Interviewer: The starting design is an antibody Fv against the chromosomal replication initiator DnaA from Sphingopyxis.

Target: MTASPLDPRQLARDADAPLAVVRFLFAAAEDDPTLVRLIRGGALDQETVKLRRAIILVSKLHAYASLPQIGRALNRDHSSIQRSLNEAIQMLVEDASFRALCRQIVQTCARFRSAA

Starting design: VH: EVQLLESGGGLVQPGGSLRLSCAASGFTVEYTIMSWVRQAPGKGLEWVSAISEESGNTYYADSVKGRFTISRDNSKNTLYLQMNSLRAEDTAVYYCAKSFYFRPLFRFWGQGTLVTVSS VL: DIVMTQSPDSLAVSLGERATINCKSSQSLLSSKNKRNFLAWYQQKPGQPPKLLIYWADIRKSGVPDRFSGSGSGTDFTLTISSLQAEDVAVYYCQQLYEYPTTFGQGTKVEIK

Predicted complex (target, then binder):
Amino acid sequence: MTASPLDPRQLARDADAPLAVVRFLFAAAEDDPTLVRLIRGGALDQETVKLRRAIILVSKLHAYASLPQIGRALNRDHSSIQRSLNEAIQMLVEDASFRALCRQIVQTCARFRSAA
Amino acid sequence: EVQLLESGGGLVQPGGSLRLSCAASGFTVEYTIMSWVRQAPGKGLEWVSAISEESGNTYYADSVKGRFTISRDNSKNTLYLQMNSLRAEDTAVYYCAKSFYFRPLFRFWGQGTLVTVSS
Amino acid sequence: DIVMTQSPDSLAVSLGERATINCKSSQSLLSSKNKRNFLAWYQQKPGQPPKLLIYWADIRKSGVPDRFSGSGSGTDFTLTISSLQAEDVAVYYCQQLYEYPTTFGQGTKVEIK
């Protein structure tokens, strides 16, 4: 496998994924390519799973991305994305840290648009 | 892009009080776990306090419980540490630190502000 | 509280040689649920704040040179600098992230011999 790209635009091109979804991924990873690789990889720890769920949820709600598009950004098939989305919706109701994470991702990307 | 800037340190007598501030930019303080970590001159790092995202639950090291209060002002994107009943052993550089994930993993630190407690 | 003990307290190593720092916790830092060790390593140079090097015991933060590596599990952890460079002169701290209060080791000063 090639090394993770350091640039959201390059990853979006390489994965054939919407730039908006890839920007949410980089926001969740705080612009750390090592964390981008971890999130796109097979790690199953609770913290990484929460990050994936947050990216999926905000991509659906704020970028209106399709499940296959989100899947390409996160290196996952669309059935896995659907399952994670269902879990993310439940988590949004139940978990204050998860709500805060989702809001932080959205706010971070709003700042990028403002500064650009 | 993430920046943390501490202020409010200085010289204070034992029993006195100070309020430290940490102005944050590049992220929203309300949506992250924030901590204060201190380092006495020539000594190691000691975590002091944390405040949780949104709900604002607070956590303290035993050495400061009852004397220090962590808080934030979300409209100013600023973290505070109110330090009362200061003792000589509170003399340290105080760092503001931003956690990553849901644990106190400190990816971003301010430059620190010096608090000196001395007669 | 989980006590973190580093060894040695100070270490002198010739340029290009291996430096090894040990960290021992009073309780296991391995999450049975996640299979992750909640341990981090920091580097601190004089007059600067600490800088994160390694998290979850063995994951190198982006931008950290590959001569730095972390290893270990449970209660025993190691930071290795495979070929010491002049810019690696610093104090190194381990930190447990398993529970509040989060705690640090006492630090290990690394110097050029």
């Amino acid at each position: 496998m090639t090394a993770s790209p350091l640039d959201p635009r390059q990853l979006a091109r390489d994965a054939d994924a919407p730039l908006a979804v890839v920007r949410f991924l980089f926001a969740a990873a705080e612009d750390d390519p090592t964390l981008v690789r971890l999130i796109r990889g097979g790690a199953l720890d609770q913290e990484t799973v929460k990050l994936r769920r947050a990216i999926i949820l905000v991509s659906k709600l704020h970028a209106y991305a399709s499940l296959p598009q989100i899947g390409r950004a996160l290196n996952r098939d669309h059935s896995s994305i659907q399952r994670s989305l269902n879990e993310a919706i439940q988590m949004l109701v139940e978990d204050a840290s998860f709500r805060a994470l989702c809001r932080q991702i959205v706010q971070t990307c709003a700042r990028f648009r403002s500064a650009a | 892009e993430v920046q943390l800037l501490e202020s409010g340190g200085g010289l204070v007598q034992p029993g006195g009080s100070l309020r430290l501030s940490c102005a944050a930019s590049g992220f929203t303080v309300e949506y992250t776990i924030m901590s204060w970590v201190r380092q006495a001159p020539g000594k190691g790092l000691e975590w002091v306090s944390a405040i949780s995202e949104e709900s604002g639950n607070t956590y303290y090291a035993d050495s400061v419980k009852g004397r220090f209060t962590i808080s934030r002002d979300n409209s100013k994107n600023t973290l505070y540490l109110q330090m009362n009943s200061l003792r000589a052993e509170d003399t340290a550089v105080y760092y503001c630190a931003k956690s990553f994930y849901f644990r106190p993993l400190f990816r971003f630190w301010g430059q620190g502000t010096l608090v000196t407690v001395s007669s | 509280d989980i006590v973190m003990t580093q060894s040695p307290d100070s270490l002198a190593v010739s340029l290009g040689e291996r430096a090894t720092i040990n960290c021992k916790s009073s309780q296991s830092l391995l999450s049975s649920k996640n299979k992750r060790n909640f341990l981090a390593w920091y580097q601190q140079k004089p007059g600067q704040p600490p800088k994160l090097l390694i998290y979850w015991a063995d994951i190198r933060k982006s931008g950290v040179p590959d001569r730095f590596s972390g290893s270990g599990s449970g209660t025993d952890f190691t930071l290795t600098i495979s070929s010491l460079q002049a810019e690696d002169v610093a104090v190194y701290y381990c930190q447990q992230l398993y529970e509040y209060p989060t705690t640090f080791g006492q630090g290990t000063k690394v110097e050029i011999k």

How does it sit?

Designer: The structures and binding effects are all computed rather than measured, and may be mistaken. Numbering is sequential along each chain; HC and LC mark the antibody's heavy and light chains, and unmarked residues are the target's.

HC Phe100, HC Tyr101 and HC Phe102 cover a patch including Leu35, Glu47, Leu51 and Leu101. HC Tyr31 lies along the helix bearing Gln104, while basic side chains pair with Glu30, Asp32, Asp45 and Glu47. This design is our initial baseline.

Interviewer: What happens with HC leucine 105 to threonine and LC tyrosine 100 to phenylalanine?

Designer: The mutant is predicted to be damaging. Neither position holds a steady target contact before or after. LC Tyr55 loses Leu35, but the contacts don't explain why.

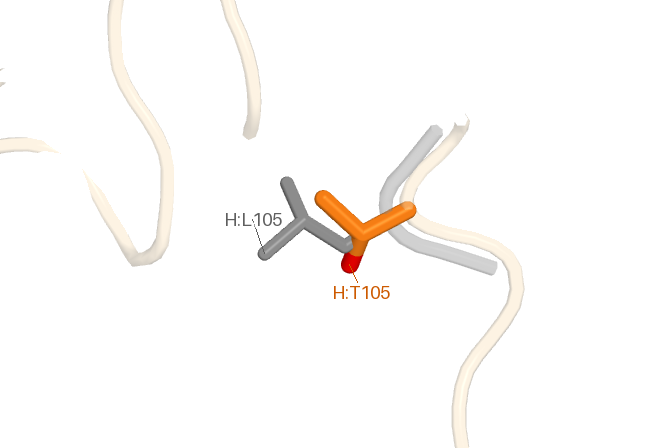
HC leucine 105 to threonine, old side chain gray and new orange, with no target residue (blue in close-ups) near enough to draw. Here and below, any dashes link polar atoms that lie close in one sampled model; some don't hold up in repeat predictions, and the text doesn't count them.

Interviewer: And HC phenylalanine 108 to glutamate with LC phenylalanine 38 to leucine?

Designer: These are predicted to be tolerated, without gain, so the baseline stays. The rings only graze Glu30 and Glu47 respectively, so there is probably little to lose.

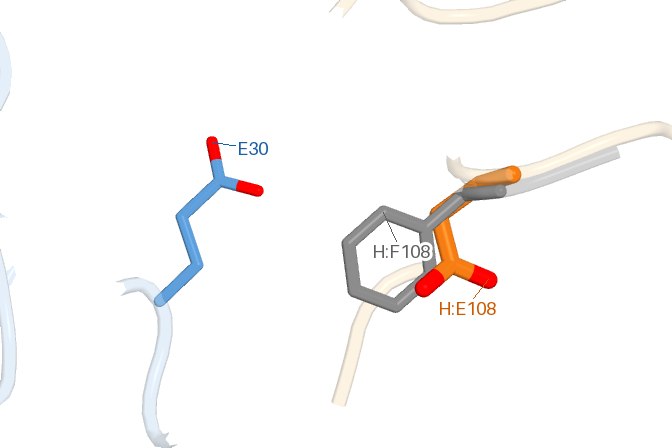
HC phenylalanine 108 to glutamate, with target Glu30.

Interviewer: What about LC tyrosine 55 to phenylalanine and LC serine 62 to glycine?

Designer: This pair is predicted to be advantageous and becomes the baseline. Without its hydroxyl, the framework ring at LC 55 packs against Leu38 as well as Leu35. LC Gly62 replaces glancing contacts with a backbone hydrogen bond to Asp32, and the LC Arg60 backbone bonds to Thr34. Glycine's flexibility may let the loop settle, though either substitution could carry the gain.

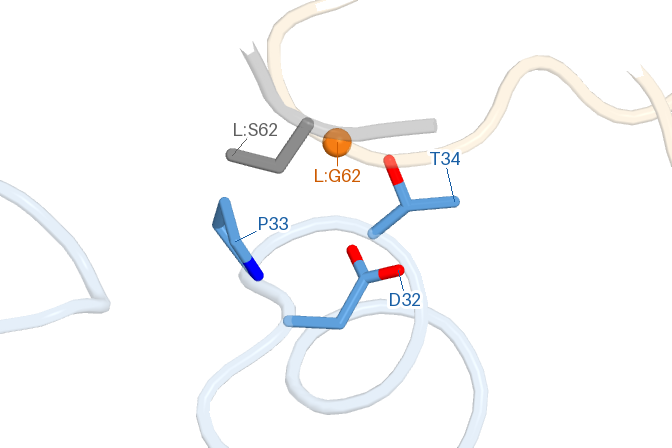
LC serine 62 to glycine, with target Asp32, Pro33 and Thr34.

Interviewer: HC glutamate 53 to phenylalanine, with HC tyrosine 101 to methionine?

Designer: The prediction is tolerated, leaving the baseline unchanged. HC Phe53 reaches Ala96 but gives up a hydrogen bond to Ser97. HC Met101 adds Glu47 and Leu101, while HC Phe102 loses Leu101. The trades may cancel.

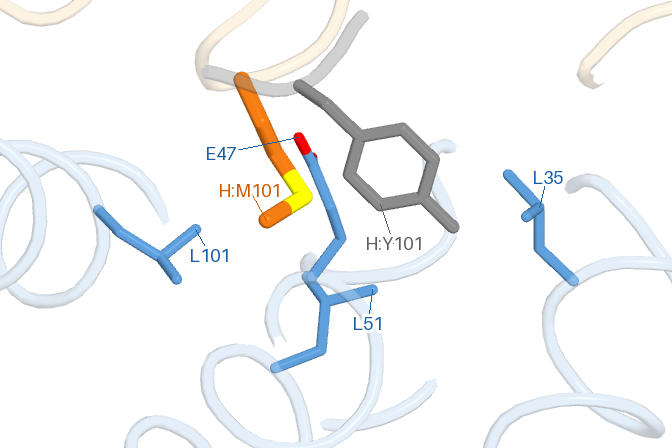
HC tyrosine 101 to methionine, with target Leu35, Glu47, Leu51 and Leu101.

Interviewer: How do HC threonine 28 to isoleucine and HC glutamate 53 to histidine fare?

Designer: Together they are predicted to be advantageous, and both carry forward. HC Ile28 keeps the backbone bond to Gln104 and exchanges a hydrogen bond to Arg111 for packing against Gln104, Gln107, Arg111 and Phe112. Long polar side chains have carbon stems, which plausibly suit isoleucine. HC His53 adds Ala96 but loses the Ser97 bond.

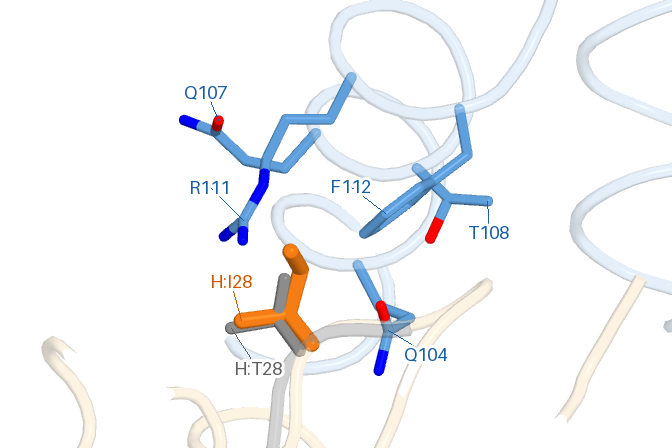
HC threonine 28 to isoleucine, with target Gln104, Gln107, Arg111 and Phe112.

Interviewer: HC tyrosine 31 to glycine and HC threonine 32 to lysine?

Designer: That mutant is predicted to be severely damaging. The tyrosine spans Ala100, Arg103, Gln104 and Gln107, whereas glycine scarcely reaches Ala100, and neighbouring contacts fall away. HC Lys32 bonds to Gln104, apparently too little compensation.

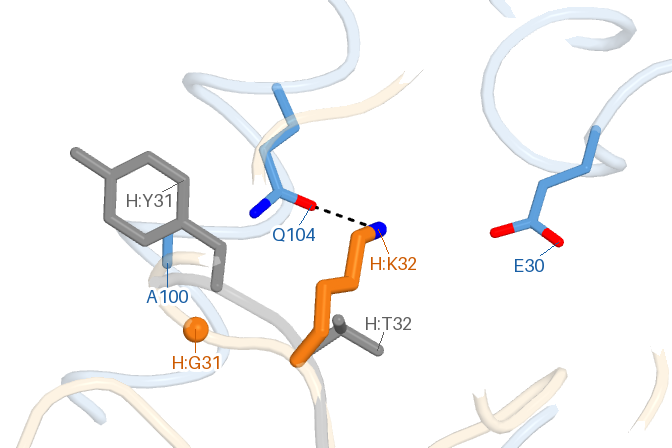
HC tyrosine 31 to glycine and HC threonine 32 to lysine, the old binder overlaid on the new pose, with target Glu30, Ala100 and Gln104.

Interviewer: What of HC phenylalanine 27 to leucine with HC tyrosine 31 to tryptophan?

Designer: It is predicted to be damaging. Tryptophan keeps the tyrosine's partners and bonds to Gln107, but HC Glu54 loses packing against Ala100 and Arg103. HC 27 stays marginal to the interface. The larger ring may disturb its neighbours, or leucine may support the loop less well.

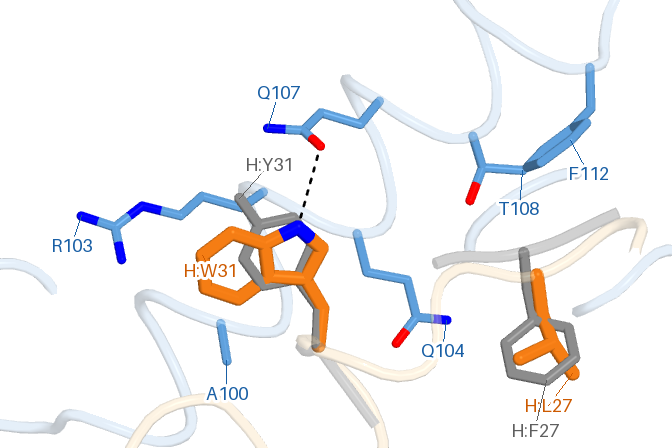
HC tyrosine 31 to tryptophan and HC phenylalanine 27 to leucine, with target Arg103, Gln104, Gln107 and Phe112.

Interviewer: And HC phenylalanine 100 to tryptophan with HC tyrosine 101 to proline?

Designer: Predicted to be advantageous, this mutant becomes the baseline. Tryptophan retains Leu35 and Leu51, leaves Glu30, and hydrogen-bonds to Glu47, which loses its salt bridge with HC Arg103. Unlike phenylalanine, it offers a ring NH. Proline keeps only Leu101 of the tyrosine's partners, but may stiffen the loop. Their contributions can't be separated.

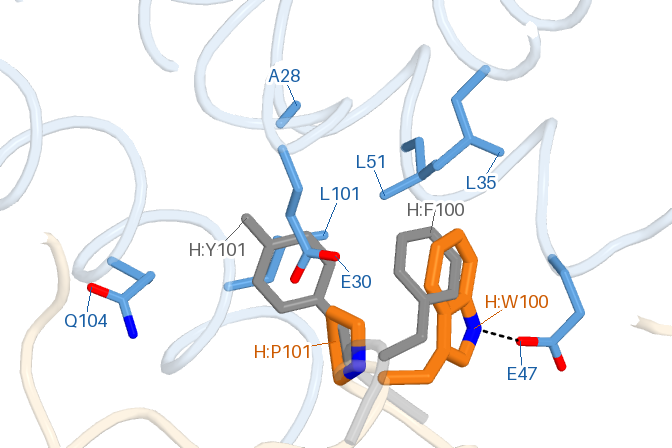
HC phenylalanine 100 to tryptophan and HC tyrosine 101 to proline, with target Leu35, Glu47, Leu51 and Leu101.

Interviewer: HC phenylalanine 27 to histidine, plus LC glycine 62 to alanine?

Designer: The predicted effect is severely damaging. In the baseline, the phenylalanine skims the target and the glycine bonds to Asp32. The mutant cannot be placed reliably, so no contacts explain the result.

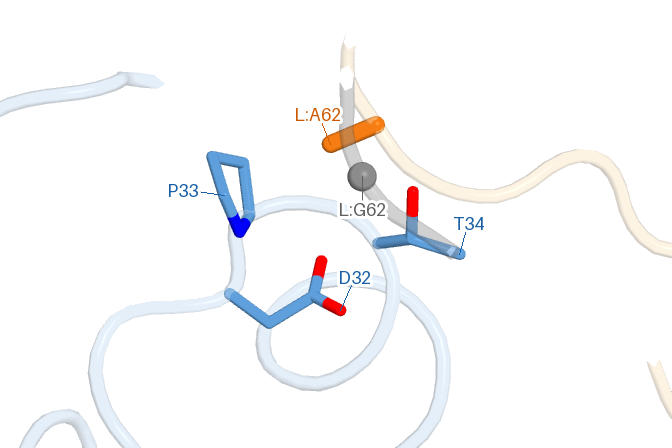
LC glycine 62 to alanine, with target Asp32, Pro33 and Thr34.

Interviewer: What about HC histidine 53 to glutamate and LC glycine 62 to serine?

Designer: Restoring these starting residues is predicted to be damaging. Serine bonds to Asp32 and Thr34, but glutamate loses Ala96, HC Ile28 packs less extensively, and HC Trp100 loses its Glu47 bond. Local hydrogen bonds may come at a cost elsewhere.

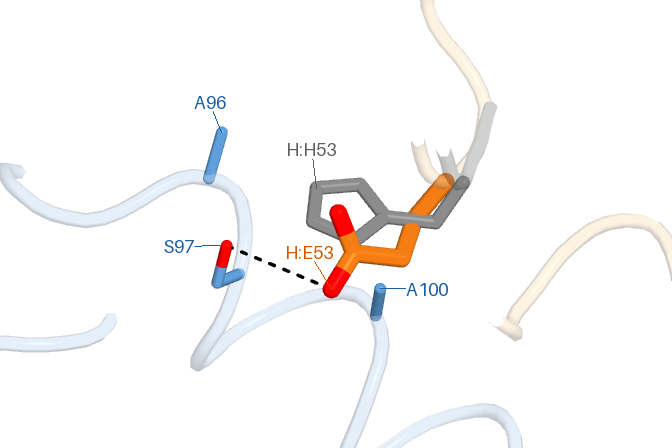
HC histidine 53 to glutamate, with target Ala96, Ser97 and Ala100.

Interviewer: HC serine 99 to histidine and LC asparagine 34 to serine?

Designer: They are predicted to be tolerated, and aren't kept. Histidine just brushes Glu30. LC 34 leaves Gln46 to touch Asp45 and bond to Glu47, while HC Trp100 loses Leu35 and its own Glu47 bond, seemingly an even exchange.

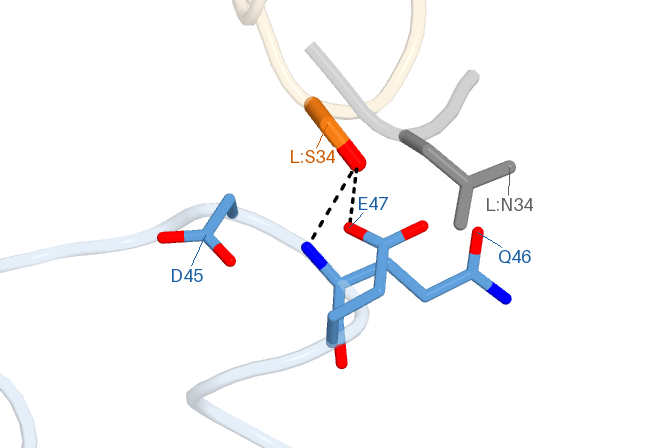
LC asparagine 34 to serine, with target Asp45, Gln46 and Glu47.

Interviewer: How about HC lysine 98 to tyrosine with HC phenylalanine 102 to tyrosine?

Designer: Damaging, according to the prediction. At HC 98, a salt bridge to Glu30 becomes a hydrogen bond with packing. The HC 102 ring trades Glu47 and Leu101 for Phe98, perhaps to accommodate its hydroxyl.

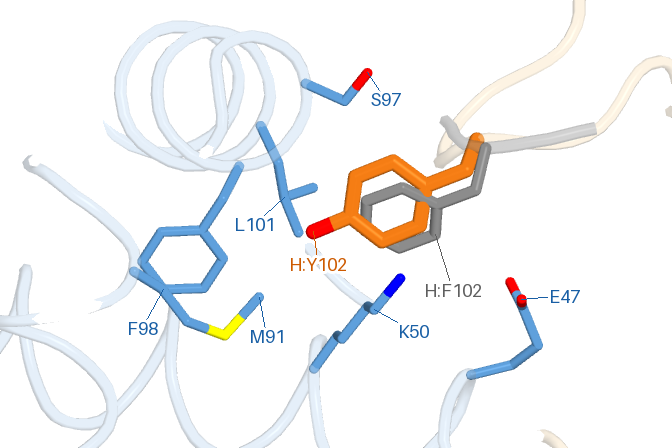
HC phenylalanine 102 to tyrosine, with target Glu47, Lys50, Ser97, Phe98 and Leu101.

Interviewer: HC tyrosine 31 to threonine and LC phenylalanine 55 to asparagine?

Designer: This mutant is predicted to be damaging. Threonine keeps Arg103 and Gln104 but misses Ala100 and Gln107, and asparagine lets go of Leu35. Both probably cover too little surface.

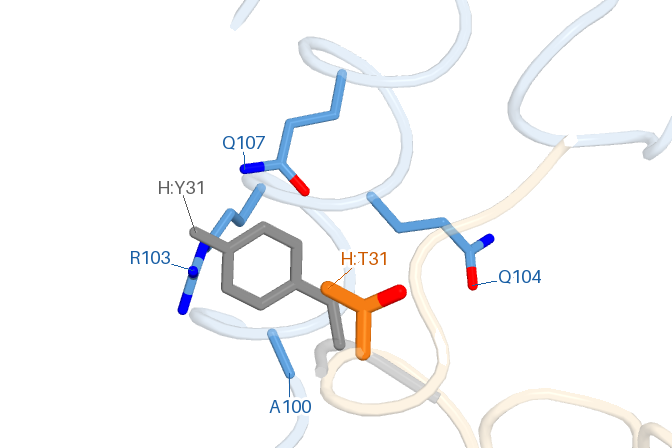
HC tyrosine 31 to threonine, with target Ala100, Arg103, Gln104 and Gln107.

Interviewer: And LC arginine 60 to proline with LC glycine 62 to proline?

Designer: The pair is predicted to be severely damaging. The backbone bonds to Thr34 and Asp32 both vanish, although LC Pro62 rests against that stretch. Proline lacks a backbone NH and restricts loop shape, either of which could matter.

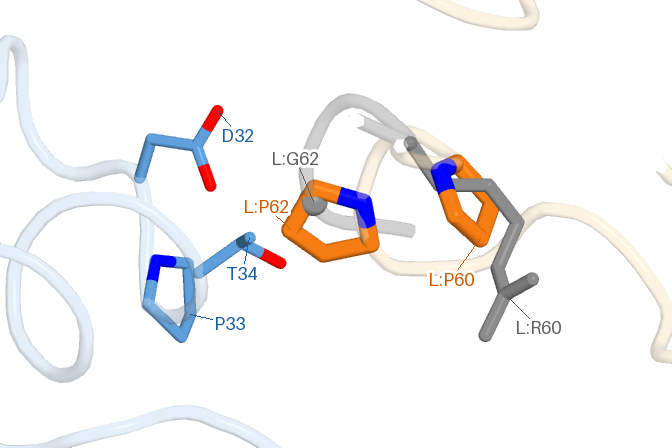
LC arginine 60 to proline and LC glycine 62 to proline, with target Asp32, Pro33 and Thr34.

Interviewer: LC lysine 33 to proline, with LC glycine 62 to tyrosine?

Designer: A damaging effect is predicted. LC 33 loses only a faint touch on Gln46. Tyrosine reaches Pro5 and Pro33 but forfeits the Asp32 bond, and hydrogen bonds from HC His53 and HC Trp100 disappear. Its bulk may shift the fit.

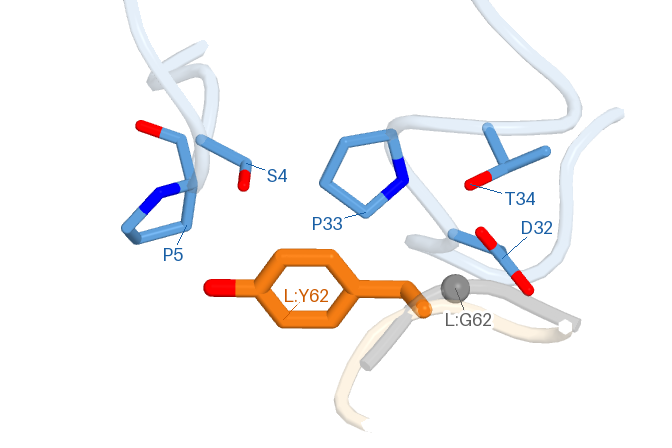
LC glycine 62 to tyrosine, with target Pro5, Asp32, Pro33 and Thr34.

Interviewer: What about HC histidine 53 to isoleucine and LC phenylalanine 55 to arginine?

Designer: These are predicted to be damaging. Isoleucine preserves the packing but not the Ser97 bond. Arginine swaps Leu35 for a salt bridge with Asp32, which may add little because HC Arg107 already pairs with it.

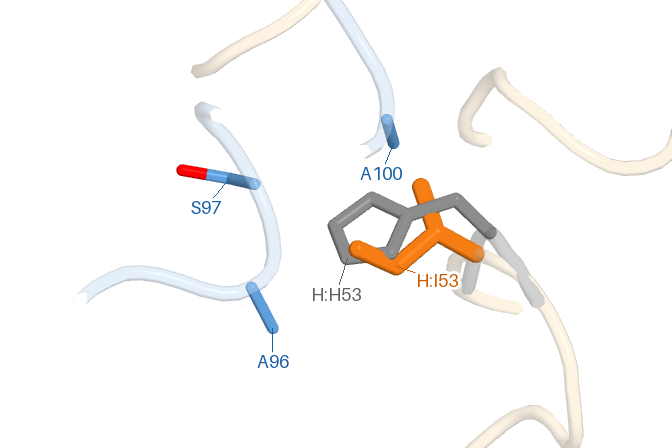
HC histidine 53 to isoleucine, with target Ala96, Ser97 and Ala100.

Interviewer: Which design comes out best?

Designer: The one carrying HC Ile28, HC His53, HC Trp100, HC Pro101, LC Phe55 and LC Gly62. It is predicted to bind far better than the start, with a confidently modelled interface.

Final design: VH: EVQLLESGGGLVQPGGSLRLSCAASGFIVEYTIMSWVRQAPGKGLEWVSAISHESGNTYYADSVKGRFTISRDNSKNTLYLQMNSLRAEDTAVYYCAKSWPFRPLFRFWGQGTLVTVSS VL: DIVMTQSPDSLAVSLGERATINCKSSQSLLSSKNKRNFLAWYQQKPGQPPKLLIFWADIRKGGVPDRFSGSGSGTDFTLTISSLQAEDVAVYYCQQLYEYPTTFGQGTKVEIK

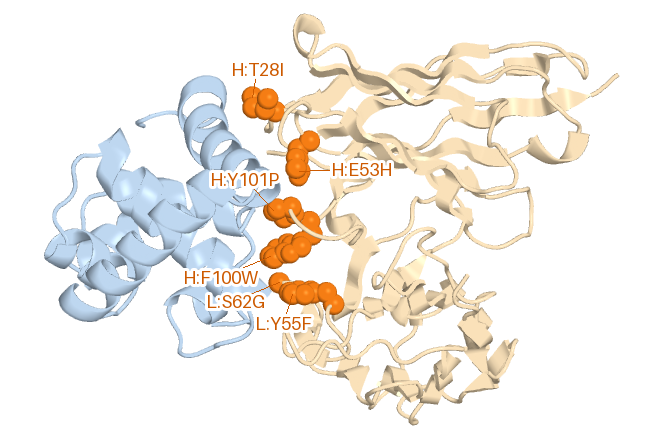
The final complex, target pale blue and binder pale orange, with side chains that differ from the start as orange spheres.

Interviewer: So what does this target want?

Designer: Every substitution comes paired, so individual preferences are inferences. Along the target's Ala96 to Phe112 helix, the predictions favor hydrophobic isoleucine at HC 28, tyrosine at HC 31, and histidine, which both packs and hydrogen-bonds, at HC 53. Over the leucine patch they favor the rings of HC Trp100, HC Phe102 and LC Phe55, alongside compact HC Pro101. The acidic rim is met by HC Lys98, HC Arg107 and LC Arg36, and target Arg103 by HC Glu54. Beside Asp32 and Thr34, they favor backbone bonding from LC Gly62 and LC Arg60.

They argue against shrinking HC Tyr31, making LC 55 polar, or giving LC 62 a side chain, and against adding a contact at the expense of those around it.